Scientist: How does a small protein grip a greasy helical patch bordered by charged loops? That is the problem posed by this site on a Xanthomonadaceae acyltransferase.

The target sequence is MRYPLATYLRAAAFFTLYGLVKYLPPPIGDVFRFAVLKLFMASIHSWKIKDGVSVWFPEGIRIGRHVTVNEYVFLDGYGGLEIGDHCRVAHGCSFLSEDHVFDDPDTPIWQQPKRAGKIVLEQDVWLGCGVRVLRGVHIGRGCVVGAGAVVTRDLPAFSIAVGVPARIVGTRGTRSAHDAA

The starting minibinder is MSAPEAVRRLLDQLRRKTEAGDWDGAYDALVQAMIIIVLQAIADLSGDPSKRLAVEQEVDDAYQDIVN

Predicted starting complex, target first:
């Protein structure tokens, strides 16, 4: 057994309790999803966790103040996930803090070990709908990421990034940044 | 501030924002009040000190929203 029995029982309790409230509509759904997540996540300070949000390994997840996590977002805390204050996560985004090693072609991928990598969103990040953030990525303060992008590398503060893989196409904010766009 | 006081202030905000036609703000106040009530009920029934900490954290978050 890779984990103590108590760890499996805690995970089963979480998925059962959260599963009962995961798809409830507002306002009741918002209340009970937050109540369950408050008891299981490392920390959570924002109650706007919308219906259909999936949560794996809640103990590795920290969510700051004034965050909205919209419908059907996937949050994987296996490698660690921090979402800073004032972040806006549009519907359908995925945070994938883990993947599998696949280096050995003679071993089925599911039997090869996982790789963990902490995902960090600094404060005031806006992710468009359907954005995927991959293992180990750090998105700096104030970034804006276009819908459908796949973020495979760190983004410096105030970047505007789009595409698959995401590329920086501009910078938020200053007269110099405005003029350079 | 106490959980009952935070709930009272949030319900007053709900009333004021409803009267002003700020439906998003009214909804937020309602949900925050309900969350504090539910977390307090869980803490009272369980007797677990960590669940009382969750109530205190949520009251503090609501206070920051009220005063900021």
């Amino acid at each position: 057994m890779r984990y103590p029995l108590a760890t499996y029982l805690r995970a089963a309790a979480f998925f059962t309790l959260y599963g009962l409230v995961k798809y409830l509509p507002p306002p009741i759904g918002d209340v009970f999803r937050f109540a369950v997540l408050k008891l299981f996540m490392a920390s959570i300070h924002s109650w706007k966790i919308k219906d259909g949000v999936s949560v794996w390994f809640p103990e590795g997840i920290r969510i700051g103040r004034h965050v909205t996590v919209n419908e059907y977002v996937f949050l994987d805390g296996y490698g660690g996930l921090e979402i800073g204050d004032h972040c806006r996560v549009a519907h359908g985004c995925s945070f994938l803090s883990e993947d599998h090693v696949f280096d050995d072609p003679d071993t089925p991928i599911w039997q090869q070990p996982k790789r963990a990598g902490k995902i960090v969103l600094e404060q005031d990040v806006w992710l468009g709908c359907g954005v995927r953030v991959l293992r180990g990525v750090h998105i700096g303060r104030g970034c804006v990421v276009g819908a459908g992008a796949v973020v495979t590398r760190d983004l410096p503060a105030f970047s505007i990034a789009v595409g698959v893989p995401a590329r920086i196409v501009g910078t938020r904010g200053t007269r110099s940044a405005h003029d350079a766009a | 501030m106490s959980a009952p006081e935070a709930v009272r202030r949030l319900l007053d905000q709900l009333r004021r924002k409803t009267e002003a036609g700020d439906w998003d703000g009214a909804y937020d106040a309602l949900v925050q009040a309900m969350i504090i009530i539910v977390l307090q009920a869980i803490a009272d029934l369980s007797g677990d000190p960590s669940k009382r900490l969750a109530v205190e954290q949520e009251v503090d978050d609501a206070y920051q929203d009220i005063v900021n």

Colleague: The binder's second helix lays V31, M34, I35, V38, L39 and I42 against the target's V31, F32, F34, A35, L39 and W47. Binder Y27 hydrogen-bonds to target D30, and binder D28 pairs with target K48. All structures and outcomes here are computed, not measured.

Scientist: Take the mutant D61M+Q64A. In the binder's second strand, D61 hydrogen-bonds to target H45 and forms a salt bridge with R65, which Q64 only grazes. Would the complex be more or less stable?

Colleague: About equally stable, by prediction. The mutant's placement is uncertain, though methionine cannot keep that salt bridge. The starting design remains the running best.

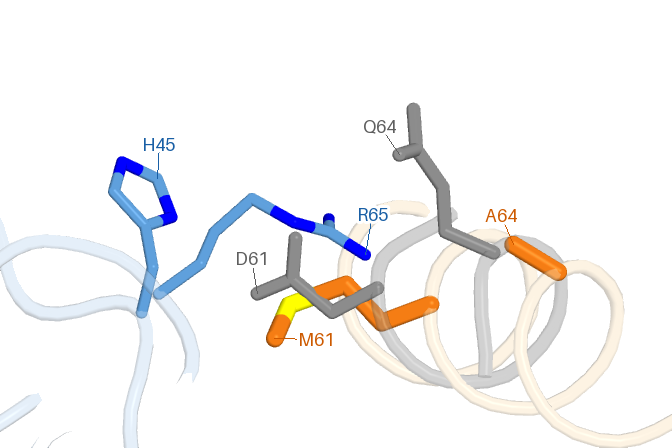
D61M+Q64A beside target H45 and R65, with old side chains gray, new ones orange and target residues blue. Dashes in these pictures mark polar contacts in a single prediction; only those that persist from model to model count as bonds in the text.

Scientist: E58A+D61Q changes that aspartate along with first-strand E58, which rests on target F34. Is it true that this binds more poorly?

Colleague: Yes, it is predicted to. No reliable pose emerges. Losing two acids near a basic stretch of the target may hurt, but neither swap is isolated.

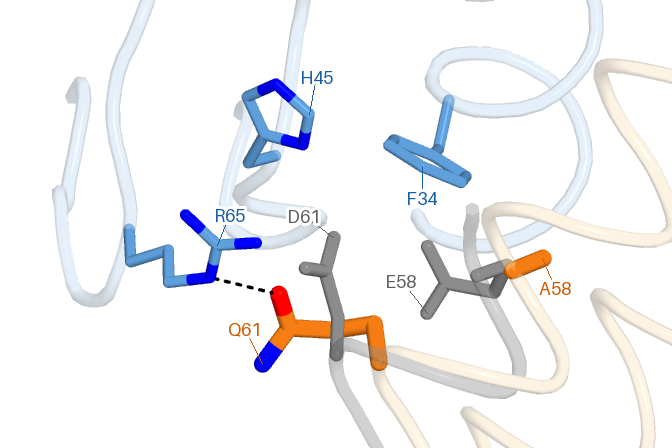
E58A+D61Q with target F34, H45 and R65.

Scientist: Binder I35 nestles against target V31, F34 and W47. Describe the change in affinity with I35K.

Colleague: Predicted affinity falls. The pose is unresolved, but burying a charge among those nonpolar side chains is probably costly.

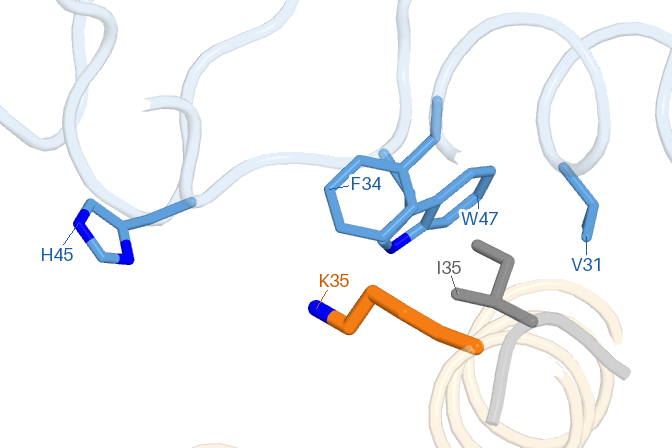
I35K with target V31, F34, H45 and W47.

Scientist: Consider Y63F+Q64F, in the second strand. Y63 has no lasting target contact, and Q64 brushes target R65. Is the complex more or less stable?

Colleague: More stable in the model, so this becomes the running best. F64 lies against R65, while F63 makes no steady contact. An aromatic face suits arginine's flat, charged group, which may explain the gain, though the swaps come together.

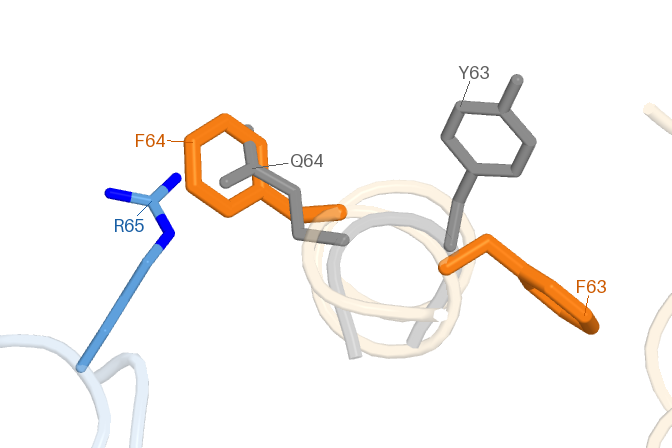
Y63F+Q64F with target R65.

Scientist: S46R+S50N replaces binder serines in the second helix and following loop, neither in steady contact with the target. Does it bind more poorly than the running best?

Colleague: Yes, far more poorly, the prediction says. With no trustworthy pose, this mutant cannot show which swap is responsible.

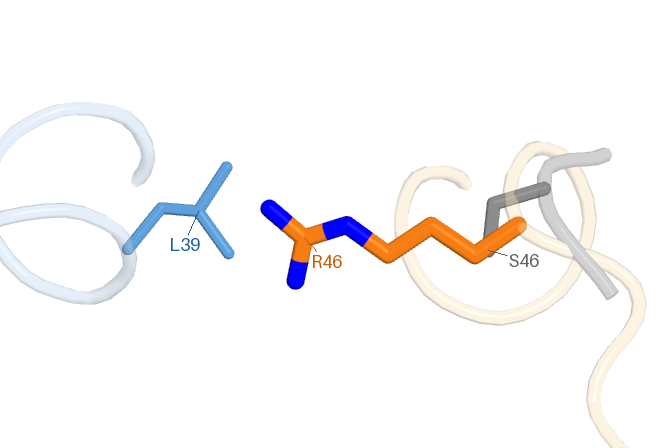
S46R near target L39, with the mutant laid onto the earlier design's pose.

Scientist: In P49G+D61E, the binder's loop proline has no regular partner, while D61 starts out engaging target H45 and R65. What happens to affinity?

Colleague: Predicted affinity drops, and the binder's placement is unclear. Glutamate keeps the charge but reaches farther, and glycine loosens the loop. Either could matter.

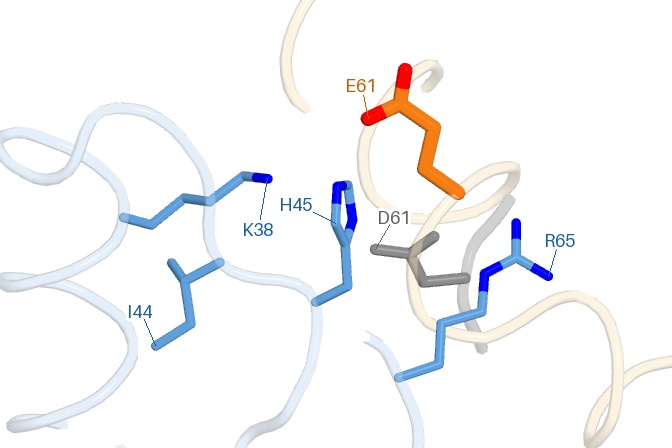
D61E with target K38, I44, H45 and R65.

Scientist: P4E+S50N alters the binder's first helix and that same loop, at positions without steady target contacts. Would it strengthen or weaken the complex?

Colleague: The modelled complex is less stable. It has no dependable pose, and the contacts offer no explanation.

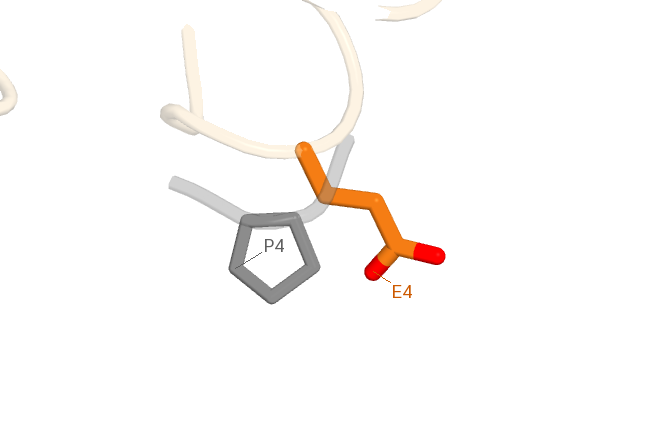
P4E, with no target residue close enough to draw.

Scientist: A43V+V55I enlarges binder residues in the second helix and first strand, neither holding on to the target. Is binding poorer?

Colleague: Yes, predicted binding is much poorer, with the pose in doubt. Extra bulk might disturb the binder's own packing, but that is conjecture.

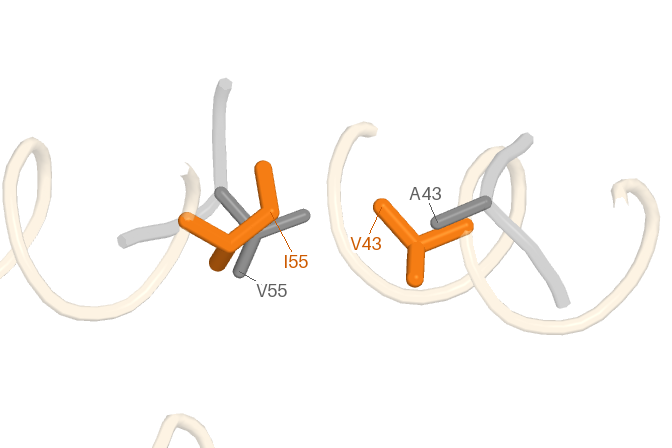
A43V+V55I, with no target residue within drawing range.

Scientist: What does S46R alone do to affinity, given that the serine has no stable target contact?

Colleague: Predicted affinity falls steeply, so this swap is harmful even without S50N. There is no convincing pose, but a long, charged side chain may fit badly near target L39.

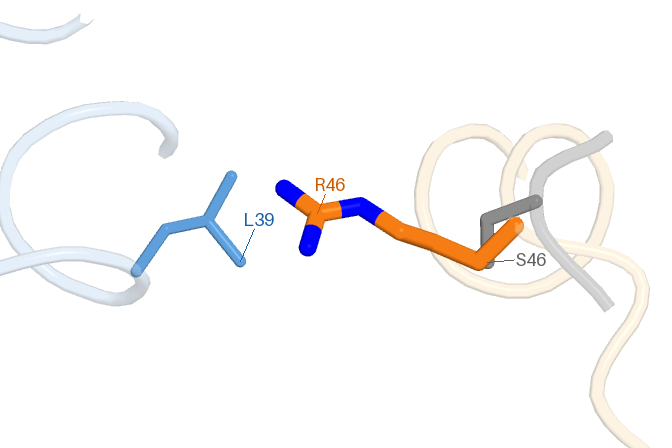
S46R alone, overlaid on the earlier design's pose near target L39.

Scientist: V59G removes a side chain from the loop between the binder's strands, where it makes no steady target contact. More stable or less?

Colleague: Far more stable, as computed, and this is now the running best. G59 makes no steady contact either, but the pose shifts. Binder E56 gains a salt bridge with target R65, F63 settles against R65, and D61 against H66. Binder K51, Q57 and E58 lose their respective contacts with target L39, K38 and F34. Glycine may permit a turn that valine resists, letting the neighboring strands reposition.

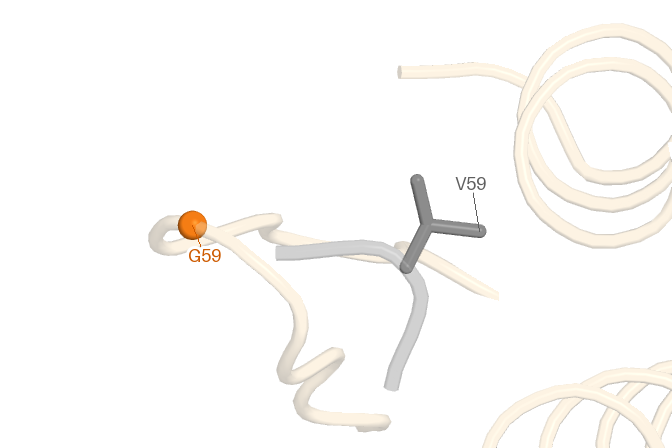
V59G, with the old binder laid onto the new pose and no target residue close enough to draw.

Scientist: Now D28S+F63Y. Binder D28 touches target W47 and pairs with K48, while F63 lies against target R65 and H66. Does this mutant bind more weakly?

Colleague: Yes, much more weakly in the prediction. S28 still touches W47 but loses the salt bridge. Y63 contacts H45 and R65 and hydrogen-bonds to H66. The lost charge pair is a plausible cause, though tyrosine could share the blame despite its new bond.

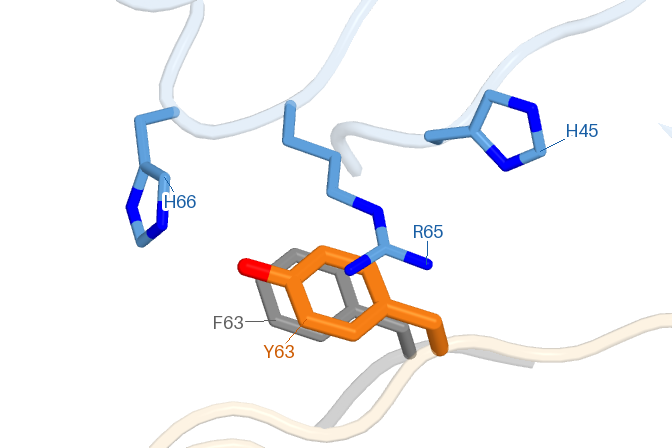
F63Y with target H45, R65 and H66.

Scientist: In E58A+F63W, binder E58 only skims target R65 and H66, while F63 rests on both. How does affinity respond?

Colleague: Predicted affinity declines sharply. A58 has no steady contact, and W63 keeps R65 but loses H66. The larger ring may fit poorly, or the acid may be missed beside that basic loop.

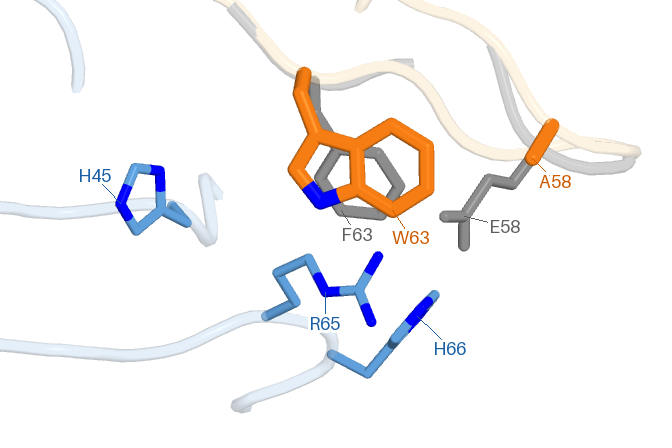
E58A+F63W with target H45, R65 and H66.

Scientist: S2H+R8E changes the binder's N-terminal loop and first helix, where neither residue engages the target. Would the complex gain or lose stability?

Colleague: It gains predicted stability and takes over as the running best. Neither new residue makes a steady target contact, so contacts don't explain it. A more negative binder might suit the site's basic residues, but the swaps are not separated.

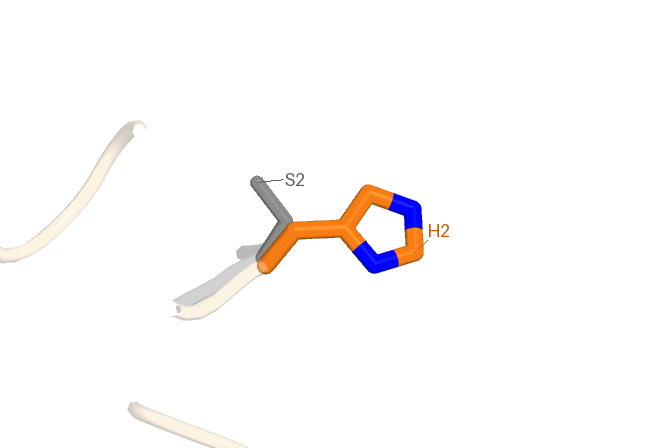
S2H, with no target residue near enough to draw.

Scientist: Take V55I alone, at a first-strand binder position with no lasting target contact. Is binding any poorer?

Colleague: No, predicted binding is comparable, and the running best stands. I55 likewise has no steady partner. That casts suspicion on A43V in the earlier pair, although the background has since changed.

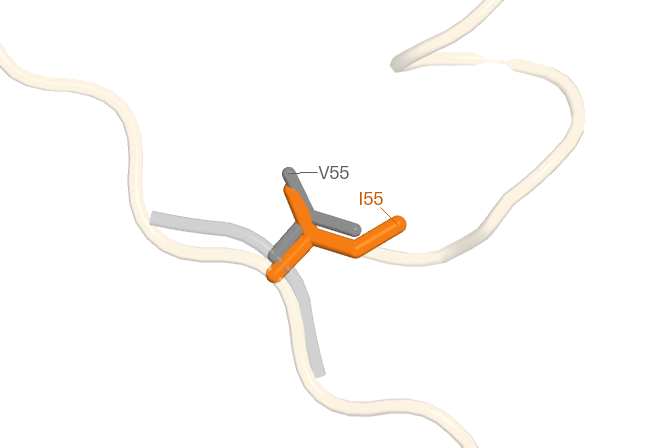
V55I, with no target residue in drawing range.

Scientist: P4 and S50 still lack steady target contacts. How does affinity change with P4E+S50N on the present running best?

Colleague: Predicted affinity holds steady, and neither new residue engages the target. The same pair hurts the earlier design, so its effect seems to depend on the rest of the binder.

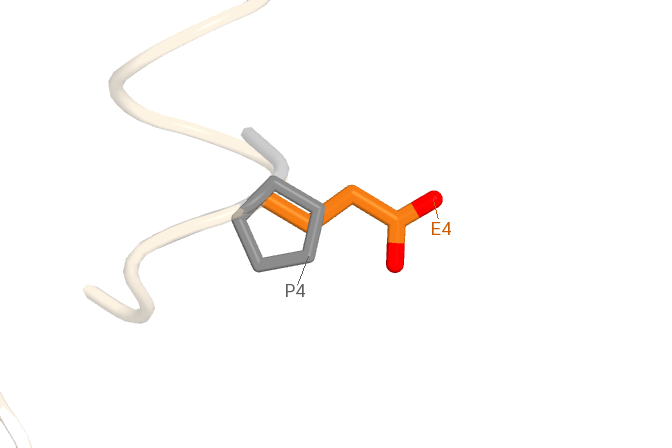
P4E on the later design, with no target residue close enough to draw.

Scientist: Which design comes out best overall?

Colleague: The one carrying S2H+R8E+V59G+Y63F+Q64F, with a confidently modelled interface and far better predicted binding than the start.

Its sequence is MHAPEAVERLLDQLRRKTEAGDWDGAYDALVQAMIIIVLQAIADLSGDPSKRLAVEQEGDDAFFDIVN

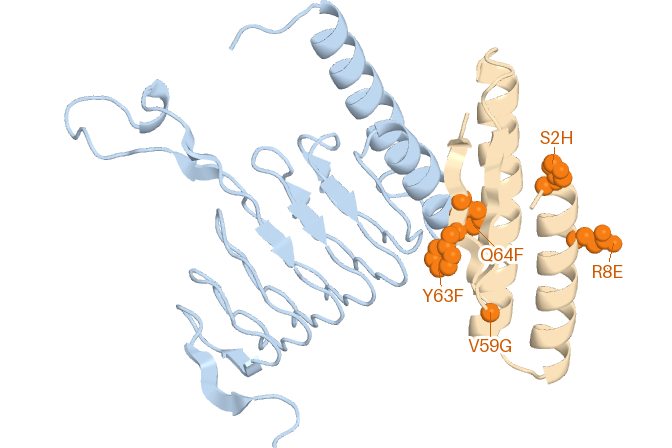
The whole final complex, target pale blue and binder pale orange, with side chains that differ from the start as orange spheres.

Scientist: What does this target want from a binder?

Colleague: The predictions favor a nonpolar helical face, with binder positions 31, 34, 35, 38, 39 and 42 covering the target's greasy patch and W47. At its edge, binder Y27 packs against target P26, P27 and W47 and hydrogen-bonds to D30, while D28 pairs with K48.

They also favor acids and phenylalanines along the binder's strands. E56 pairs with target R65 and D65 with target K38, while E58 and D61 meet H66. F63 covers R65 and H66, and F64 now rests on target F34, its backbone hydrogen-bonding to K38. Glycine at binder position 59 appears to enable this arrangement.

The predictions argue against lysine at binder position 35 and arginine at 46. Less certainly, since those swaps come in pairs, they discourage removing the acids at 28 and 58 or putting a ring larger than phenylalanine's at 63.